# Antibody loops against a KH domain

The target is a K Homology (KH) domain-containing protein from Emiliania huxleyi, possibly just one domain of it. KH domains typically bind single-stranded nucleic acids.

Target sequence: PRVLKLLFPHNSCGVVMGRGGEFIRQLITATGASVRISQPSEMIVATQERVVTISGNVAAVDAAQDAIFQRM

Starting antibody Fv, heavy and light chains: VH: QVQLVQSGAEVKKPGASVKLSCKASGYTFTLYAIHWVRQAPGQSLEWLGWIRVADGDTQYSQKFQDRVTITRDTSARTSYMELSSLRSGDTAVYFCARSEDGYPTKKLDYWGKGTLVTVSS VL: DIQMTQSPDSLAVSLGERATINCKSSQSLYFSSDGKNYLAWYQQKPGQPPKVLIYWASTRASGVPDRFSASGSGTDFTLTISSLQAADVAVYYCHQGYSSPQTFGQGTKVEIK

In silico complex, binder last:
């Protein structure tokens, strides 16, 4: 199992979520990875960053990471 | 203290449009989403859609997507909901409510008092 | 669309007795990425907006009395009022925040017997 944590500015988290969570849901289904975004109440206040946590087997995590970066 | 203040009651004829407002105070507006939910007399709650305040992205119930537009003005800390092509079945109290802008939606923790919209010929 | 079905539509309970409300969703509300069920319960009194009582199926919202509890996962959920008080007379709604469109149950009216 592998866990990857990415920091995204709060204002950019819409990219990972997509409309109504559409992208993140499709990403989970397509890759088999677990993907979640910390809530604004849990964000790093000093930098206004939220944590995107990706976990699963190596192939799943790599695929999810690649898909997220392709949307950046 | 979190507060959502909604605009006053409206009376409309069929075929008209209505634009309602929801002014937020007491919290950082851009960290949250605003949902619009209506309730016809004696009926359950019906979700119309939501807006992510940070980027203005919206999602609408498929039932309403041709007629509803949800917007926000971040400087005024206000969300607006416009419903067009009104019909008698649109008579309801329209609420705004907030959630954190995460996915999925955990809870609608604060609600406005609602705005009655009456559609009659 | 995820249908939310509550039972019963209404119930009358003596003061101090237990009230139990069930909610069934047509699809699972379990989000595997965080292990949470995205089911919430709301209380609504006449002329007022809804007020959240429970979220994540079982977590009590701030300021909600201990007599309110909830359980369930997947598609089957229960709200319990352990000792009904006069202030608890209201309509109760379950709500799913898992999938668009977000949907509510038809409501359960709780009255004093």
């Amino acid at each position: 199992p592998r866990v990857l944590k990415l920091l995204f500015p709060h204002n950019s988290c819409g990219v990972v979520m997509g409309r109504g969570g559409e992208f993140i849901r499709q990403l989970i289904t397509a890759t088999g990875a677990s993907v979640r975004i910390s809530q604004p109440s849990e964000m790093i206040v000093a930098t206004q960053e939220r944590v995107v946590t990706i976990s699963g087997n190596v192939a799943a995590v790599d695929a999810a990471q690649d898909a997220i970066f392709q949307r950046m | 203290q979190v507060q959502l203040v909604q605009s006053g009651a409206e009376v409309k004829k069929p075929g008209a449009s209505v634009k309602l407002s929801c002014k937020a105070s007491g919290y950082t507006f851009t960290l949250y989403a605003i949902h619009w939910v209506r309730q016809a007399p004696g009926q359950s709650l019906e979700w119309l859609g939501w807006i992510r305040v940070a980027d203005g992205d919206t999602q609408y119930s498929q039932k309403f997507q041709d007629r509803v537009t949800i917007t926000r003005d971040t400087s005024a800390r206000t969300s607006y909901m416009e419903l067009s092509s009104l019909r008698s079945g649109d008579t309801a109290v329209y609420f705004c409510a907030r959630s954190e802008d995460g996915y999925p939606t955990k809870k609608l923790d604060y609600w406005g008092k609602g705005t009655l919209v009456t559609v009659s010929s | 669309d995820i249908q939310m079905t509550q039972s019963p539509d209404s119930l009358a309970v003596s003061l101090g007795e237990r009230a139990t409300i069930n909610c069934k969703s047509s699809q699972s509300l379990y989000f595997s990425s965080d292990g949470k069920n995205y089911l919430a319960w709301y209380q609504q009194k006449p002329g007022q907006p809804p007020k959240v009582l429970i979220y994540w199926a079982s977590t009590r919202a701030s300021g909600v009395p201990d007599r309110f509890s909830a359980s369930g996962s997947g598609t089957d959920f229960t709200l319990t009022i352990s000792s009904l008080q006069a202030a608890d007379v209201a309509v109760y709604y379950c709500h799913q925040g898992y999938s668009s469109p977000q949907t509510f149950g038809q409501g359960t009216k709780v009255e004093i017997k």

The site on the target spans helical residues such as His10, Met17 and Ile28, a loop from Gly18 to Gly21, and the stretch from Ser34 to Met43, along with Gln48 and Arg50. Numbering is sequential along each chain, and residues labelled heavy or light belong to the antibody.

All structures and binding changes here are computed, and none has been checked by experiment. Each trial modifies the baseline, meaning the best design so far. The starting design has no reliable predicted pose.

## CDR-H2 and the first loop of each chain

Problem 1. How is predicted binding affected by heavy R52Q?

Solution. Negatively. The substitution gives CDR-H2 a shorter, uncharged side chain. Neither version docks convincingly, so contacts cannot explain the decline. The baseline stays.

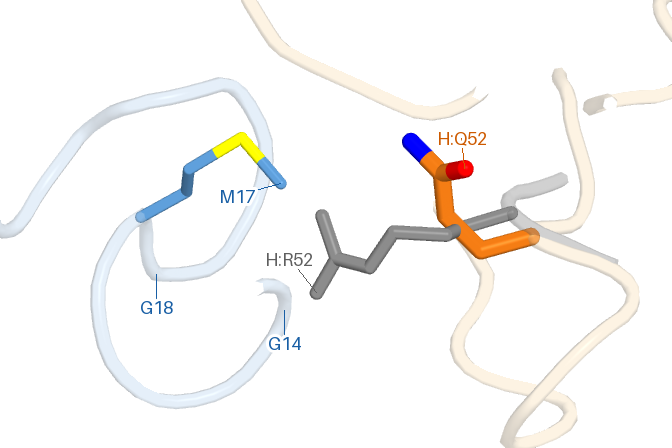
Heavy R52Q near target Gly14, Met17 and Gly18, with the old side chain gray, the new one orange and target residues blue. The close-ups each come from a single predicted structure, whose polar contacts are dashed; only those that persist from model to model count as bonds in the text.

Problem 2. Is the antibody expected to bind better or worse after heavy L31G + light S33A?

Solution. Worse. CDR-H1 loses a hydrophobic side chain and CDR-L1 a hydroxyl. With no dependable pose before or after, the cause is unclear, and the pair is dropped.

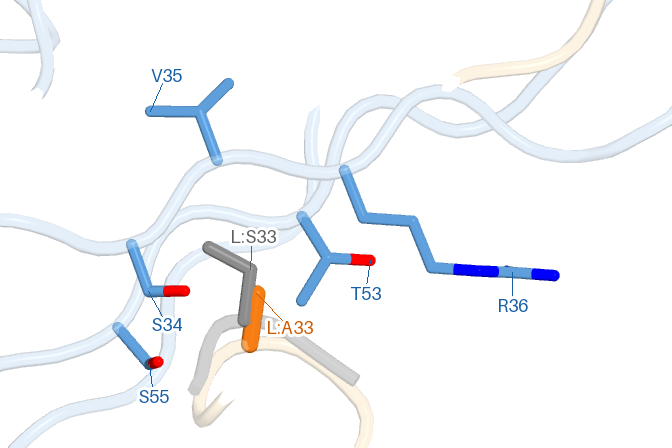
Light S33A near target Ser34, Val35 and Arg36, with the old binder laid onto the new pose.

## CDR-H3 and the surrounding loops

Problem 3. Is the heavy Y103V variant predicted to be a stronger binder than the baseline?

Solution. Yes, stronger. A credible pose emerges, with heavy Val103 in CDR-H3 resting against target Met17 and Gly21. A compact hydrophobic side chain plausibly fits this surface better than a large ring. This variant becomes the baseline.

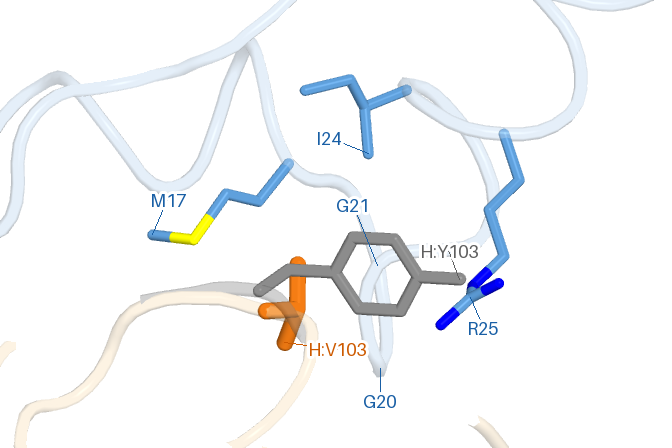
Heavy Y103V beside target Met17, Gly21 and Ile24.

Problem 4. Would heavy E100D + light D34I + light Y98H make a stronger or a weaker candidate?

Solution. Much weaker, by prediction, and the pose is lost. In the baseline, heavy Glu100 lies against target Gln39 and Pro40 and hydrogen-bonds to the backbone and side chain of Ser41. Aspartate may be too short to do the same. However, light Asp34, grazing target Arg36, and light Tyr98, bonding through its backbone to target Arg25, also change, so the cause is not isolated.

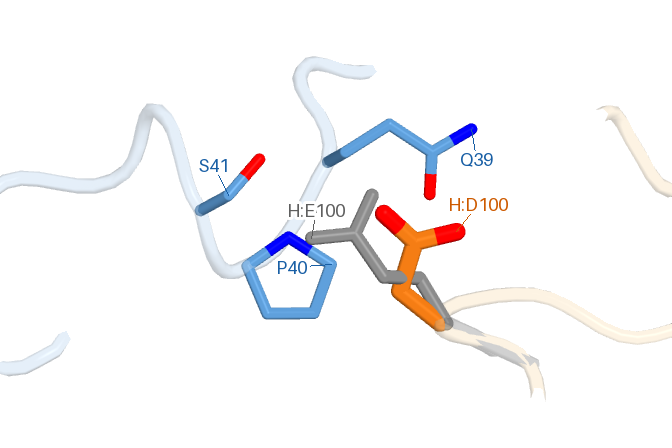
Heavy E100D near target Gln39, Pro40 and Ser41, laid onto the earlier design's pose.

Problem 5. What is the computed binding consequence of heavy D55Y + heavy D57E + light S99T?

Solution. Sharply reduced binding, with no trustworthy pose. Heavy Asp57 forms a salt bridge with target Arg19 and a hydrogen bond to the Gly20 backbone. Glutamate keeps the charge but may misplace it. Heavy Asp55 and light Ser99 only brush target Gly14 and Arg25, respectively, though their larger replacements could also interfere.

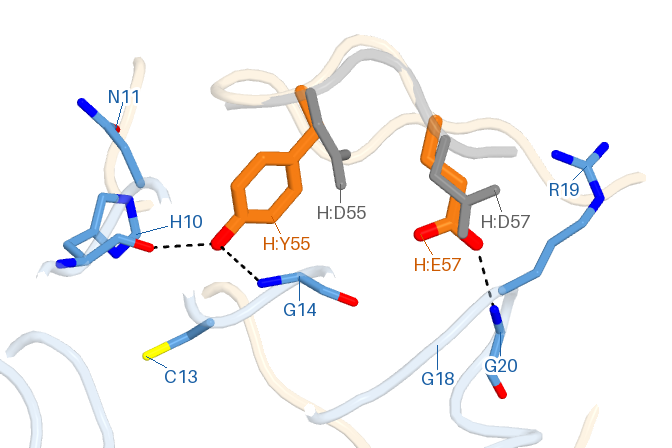
Heavy D55Y + heavy D57E near target Gly14, Arg19 and Gly20.

Problem 6. Does heavy E100L + heavy G102Y + light S33I reduce predicted affinity?

Solution. Yes, steeply, and the docking becomes uncertain. Leucine cannot make the hydrogen bonds from heavy Glu100 to target Ser41, nor isoleucine the one from light Ser33 to the target Val35 backbone. A ring may also crowd heavy position 102, where glycine's backbone bonds to target Gln39. Any of these could contribute. The trial 3 baseline stands.

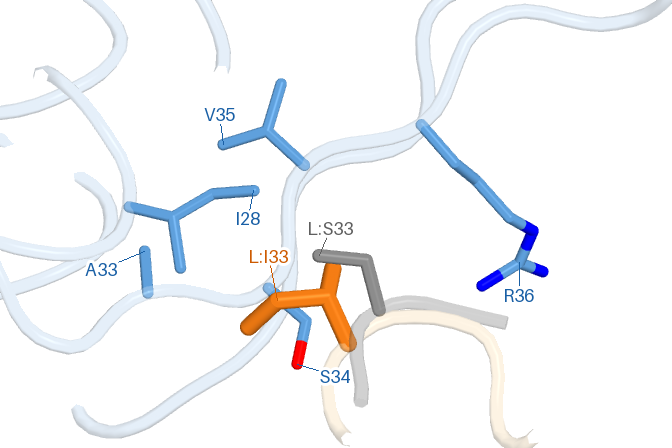
Light S33I near target Ser34 and Val35, laid onto the earlier design's pose.

## The flanks near target His10 and Ile28

Problem 7. How is modelled binding affected by heavy L31Y + heavy A54L?

Solution. Positively. Heavy Tyr31 keeps leucine's packing against target His10, Pro40 and Met43 and adds a hydrogen bond to Gln48. Heavy Leu54 settles against target His10 and Asn11, which alanine scarcely reaches. Both seem to fill out this flank, though their separate contributions are unknown. Both enter the baseline.

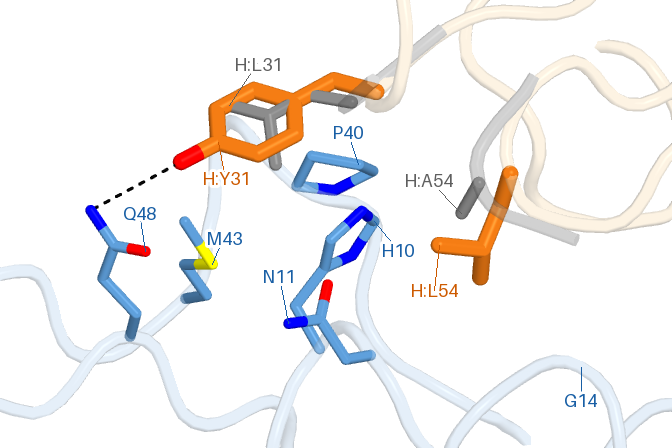
Heavy L31Y + heavy A54L among target His10, Asn11, Pro40, Met43 and Gln48.

Problem 8. Should the antibody bind better or worse after light F31Y?

Solution. Far worse, the prediction says, with no reliable pose. Light Phe31 in CDR-L1 leans on target Ile28, and tyrosine adds only a hydroxyl. The contacts do not explain so large a drop. The substitution is not kept here.

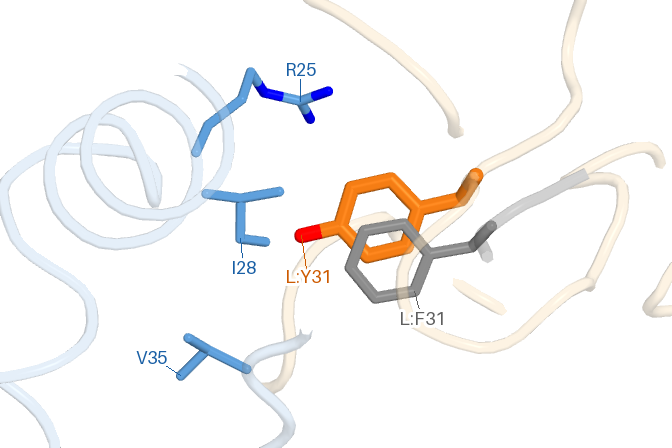
Light F31Y near target Arg25, Ile28 and Val35.

## The polar contacts of the heavy chain

Problem 9. Is heavy R52V + heavy D101R + heavy K106L predicted to bind more strongly than the baseline?

Solution. No, far more weakly, and without a settled pose. Heavy Arg52 packs against target Met17 and hydrogen-bonds to the backbone of Gly14 and Gly18, bonds a valine side chain cannot make. Heavy Asp101 forms a salt bridge with target Arg50, which another arginine would probably repel. Heavy Lys106 has no lasting contact to lose.

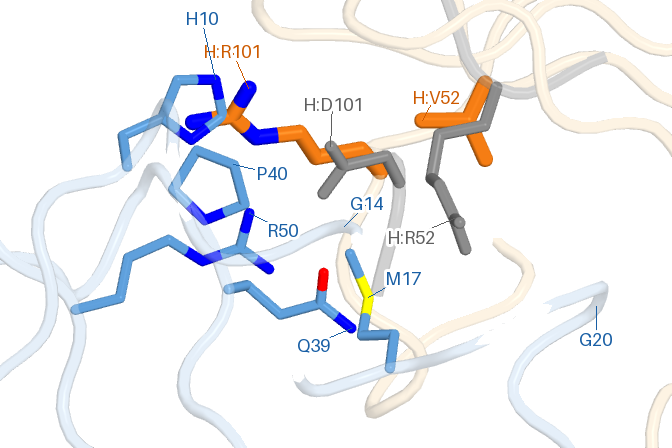
Heavy D101R + heavy R52V near target Gly14, Met17 and Arg50, laid onto the earlier design's pose.

Problem 10. Would heavy D57E + heavy P104A be a stronger or a weaker candidate?

Solution. Much weaker, as modelled, and the pose again dissolves. Heavy Asp57 sits against target Arg19 and bonds to the Gly20 backbone, where a longer acid may fit poorly. Heavy Pro104 only skims target Arg25 and Gln39, but replacing its ring could loosen CDR-H3.

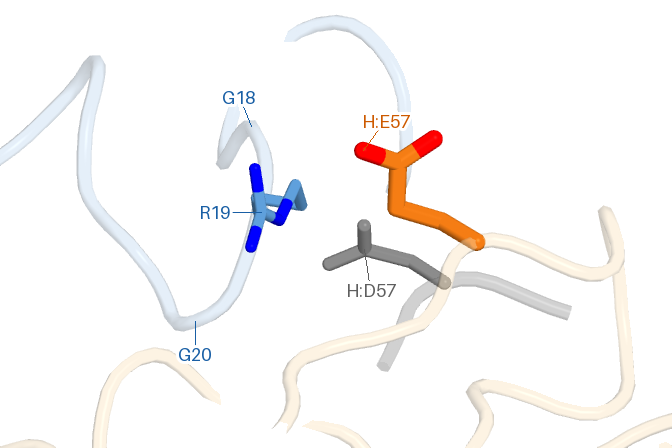
Heavy D57E beside target Gly18, Arg19 and Gly20.

Problem 11. What is the predicted binding consequence of heavy L54G + heavy D57A + heavy E100I?

Solution. Greatly reduced binding, with no convincing pose. The substitutions remove the leucine lying against target His10 and Asn11, the aspartate bonded to target Gly20, and the glutamate bonded to target Ser41. Disturbing these separate patches together may be too much.

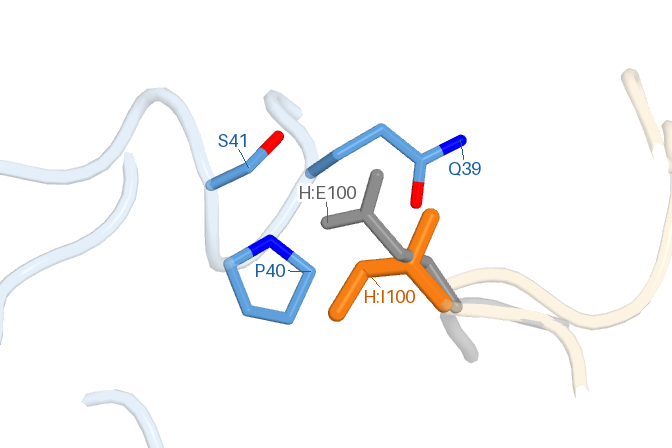
Heavy E100I near target Gln39, Pro40 and Ser41, laid onto the earlier design's pose.

Problem 12. Does heavy R52V + heavy Q59K lower the computed affinity?

Solution. Yes, greatly, and the placement becomes unreliable. Valine again forfeits the bonds from heavy Arg52 to the target backbone. Replacing heavy Gln59, which rests on target Gly20, with lysine also brings positive charge near target Arg19, possibly a further cost.

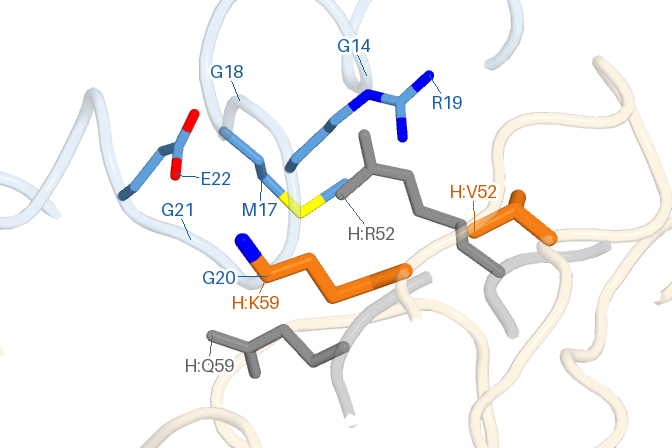
Heavy R52V + heavy Q59K near target Gly14, Gly18, Arg19 and Gly20.

Problem 13. How is predicted binding affected by heavy R52S + heavy E100S + heavy D101N?

Solution. Very negatively, with no firm pose. All three positions stay polar but lose their charge. The serines are probably too short to reach target Gly14, Gly18 and Ser41, and asparagine cannot form a salt bridge with target Arg50.

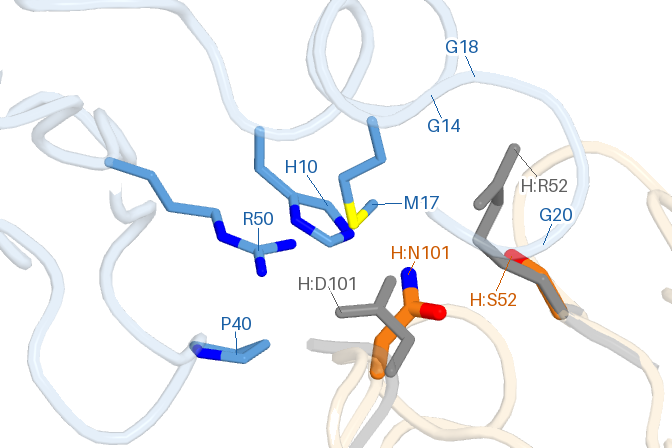
Heavy D101N + heavy R52S near target Gly14, Gly18 and Arg50, laid onto the earlier design's pose.

Problem 14. Is binding expected to be better or worse after heavy T30V + heavy D57F + heavy G102L?

Solution. Far worse, and no clear pose remains. Heavy Thr30 and heavy Gly102 bond through their backbones to target His10 and Gln39, respectively, so new side chains might interfere by changing loop shape or adding bulk. Phenylalanine at heavy 57 could also crowd the target's Arg19 loop.

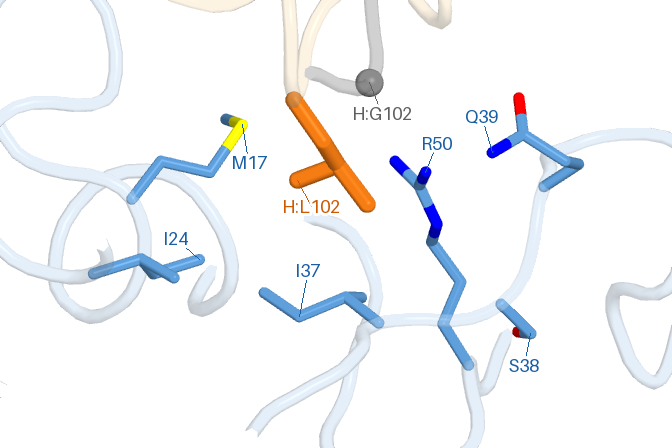
Heavy G102L near target Met17, Ile37, Gln39 and Arg50.

Problem 15. Is heavy Y31K + heavy R52I + heavy D57S a stronger predicted binder than the baseline?

Solution. No, much weaker, with no dependable pose. Lysine replaces the ring that covers target His10, Pro40 and Met43, and isoleucine cannot reproduce the hydrogen bonds of heavy Arg52. The effect of serine beside target Arg19 cannot be separated from these. The trial 7 baseline stands.

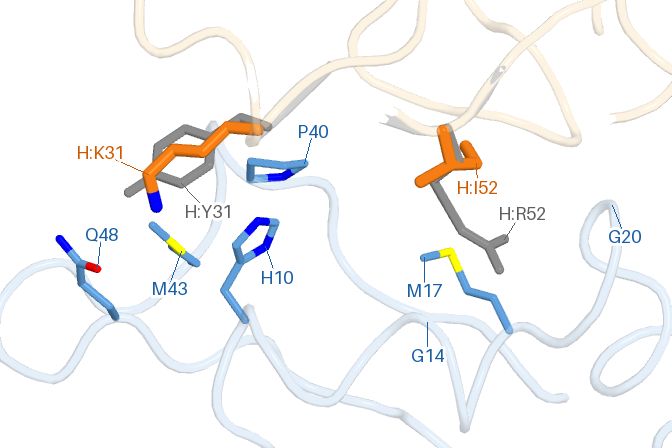
Heavy R52I + heavy Y31K near target His10, Gly14, Pro40 and Met43, laid onto the earlier design's pose.

## The rim of the interface

Problem 16. Would heavy Q59S + heavy K106Y + light F31Y make a stronger or a weaker candidate?

Solution. Far stronger, by prediction. Heavy Tyr106 packs against target Gln39, where lysine has no stable contact. Light Tyr31 keeps the contact with target Ile28 and adds a hydrogen bond to the Val35 backbone, while heavy Ser59 draws back from target Gly20. Since light F31Y alone fares badly in trial 8, its effect seems to depend on the accompanying substitutions. All three join the baseline.

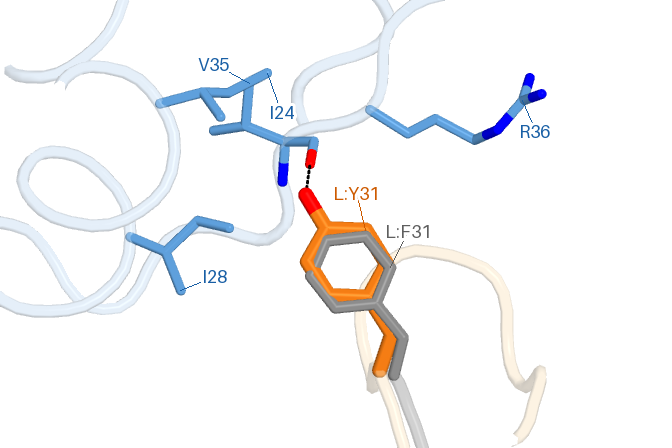
Light F31Y beside target Ile24, Ile28 and Val35.

Problem 17. What is the modelled binding consequence of heavy D57V + heavy T58S + heavy T105P?

Solution. Enhanced binding. Heavy Val57 still packs against target Arg19 but gives up the hydrogen bond to Gly20, so an acid is not essential here. Heavy Ser58 gains a backbone hydrogen bond to target Arg19, which threonine only grazes. Heavy position 105 makes no lasting contact either way, though proline may stiffen CDR-H3. The three are carried forward together, with the credit unassigned.

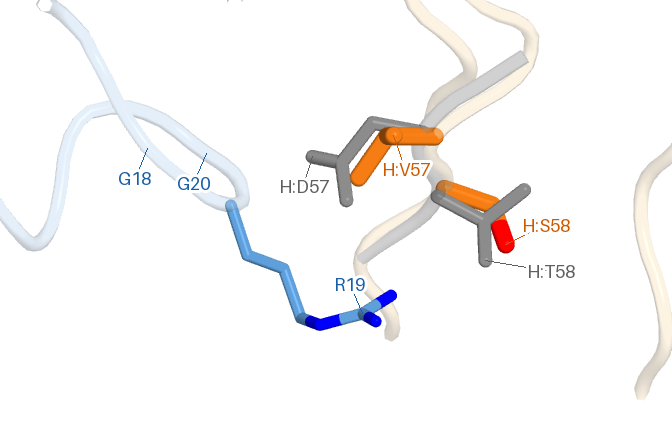
Heavy D57V + heavy T58S beside target Gly18, Arg19 and Gly20.

Problem 18. Does heavy R52V + light S32G + light S99N reduce predicted affinity?

Solution. Yes, greatly, although a pose survives. Heavy Val52 touches target Gly20 but loses arginine's bonds to Gly14 and Gly18. Both light positions remain marginal contacts. Elsewhere, heavy Thr30 and Leu54 lose their contacts with target His10, and heavy Tyr31 its bond to target Gln48. New contacts from heavy Trp50 to target Gly20, and from heavy Val103 to target Ile24 and Ile37, apparently do not compensate. This suggests that heavy Arg52 helps hold the His10 flank in place.

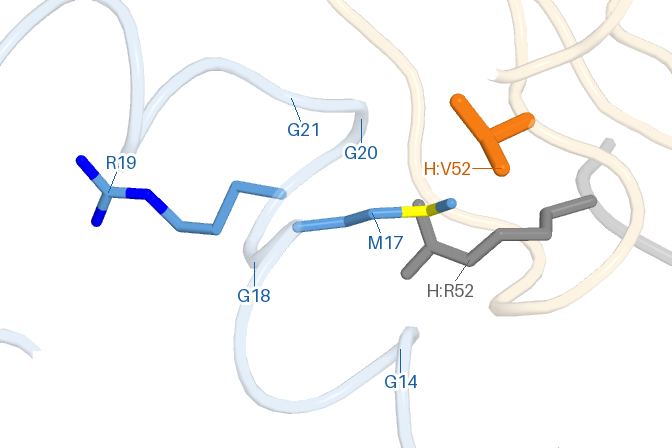
Heavy R52V near target Gly14, Met17, Gly18 and Gly20.

## The whole interface

The best design is that of trial 17, combining the substitutions from trials 3, 7, 16 and 17. It has a confidently modelled interface and is predicted to bind far better than the start.

Its sequences: VH: QVQLVQSGAEVKKPGASVKLSCKASGYTFTYYAIHWVRQAPGQSLEWLGWIRVLDGVSSYSQKFQDRVTITRDTSARTSYMELSSLRSGDTAVYFCARSEDGVPPYKLDYWGKGTLVTVSS VL: DIQMTQSPDSLAVSLGERATINCKSSQSLYYSSDGKNYLAWYQQKPGQPPKVLIYWASTRASGVPDRFSASGSGTDFTLTISSLQAADVAVYYCHQGYSSPQTFGQGTKVEIK

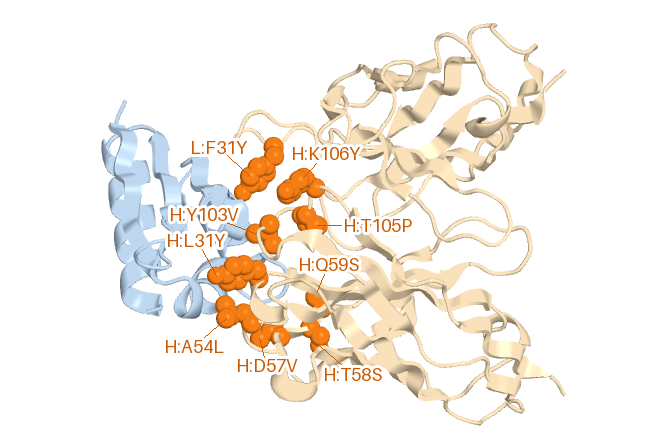
The final complex, with the target pale blue, the binder pale orange and side chains that differ from the start as orange spheres.

The predictions favor a compact hydrophobic residue at heavy 103, against target Met17 and Gly21. Around it they favor keeping heavy Arg52 for the target backbone at Gly14 and Gly18, heavy Glu100 for target Ser41, heavy Asp101 for target Arg50, and glycine at heavy 102. Every variant altering one of these four fares worse, though only heavy 52 is tested alone.

On the flanks, the favored residues pair packing with hydrogen bonds. Heavy Tyr31 and Leu54 cover the target's His10 patch, heavy Val57 and Ser58 meet its Arg19, and heavy Tyr106 lies on its Gln39. Light Ser33 bonds to the target Val35 backbone, as does light Tyr31, which is favored only together with heavy Ser59 and Tyr106.

The predictions argue against bulk at heavy 102 and 103, added positive charge beside the target's arginines, and shorter or nonpolar replacements for heavy Arg52 and Glu100.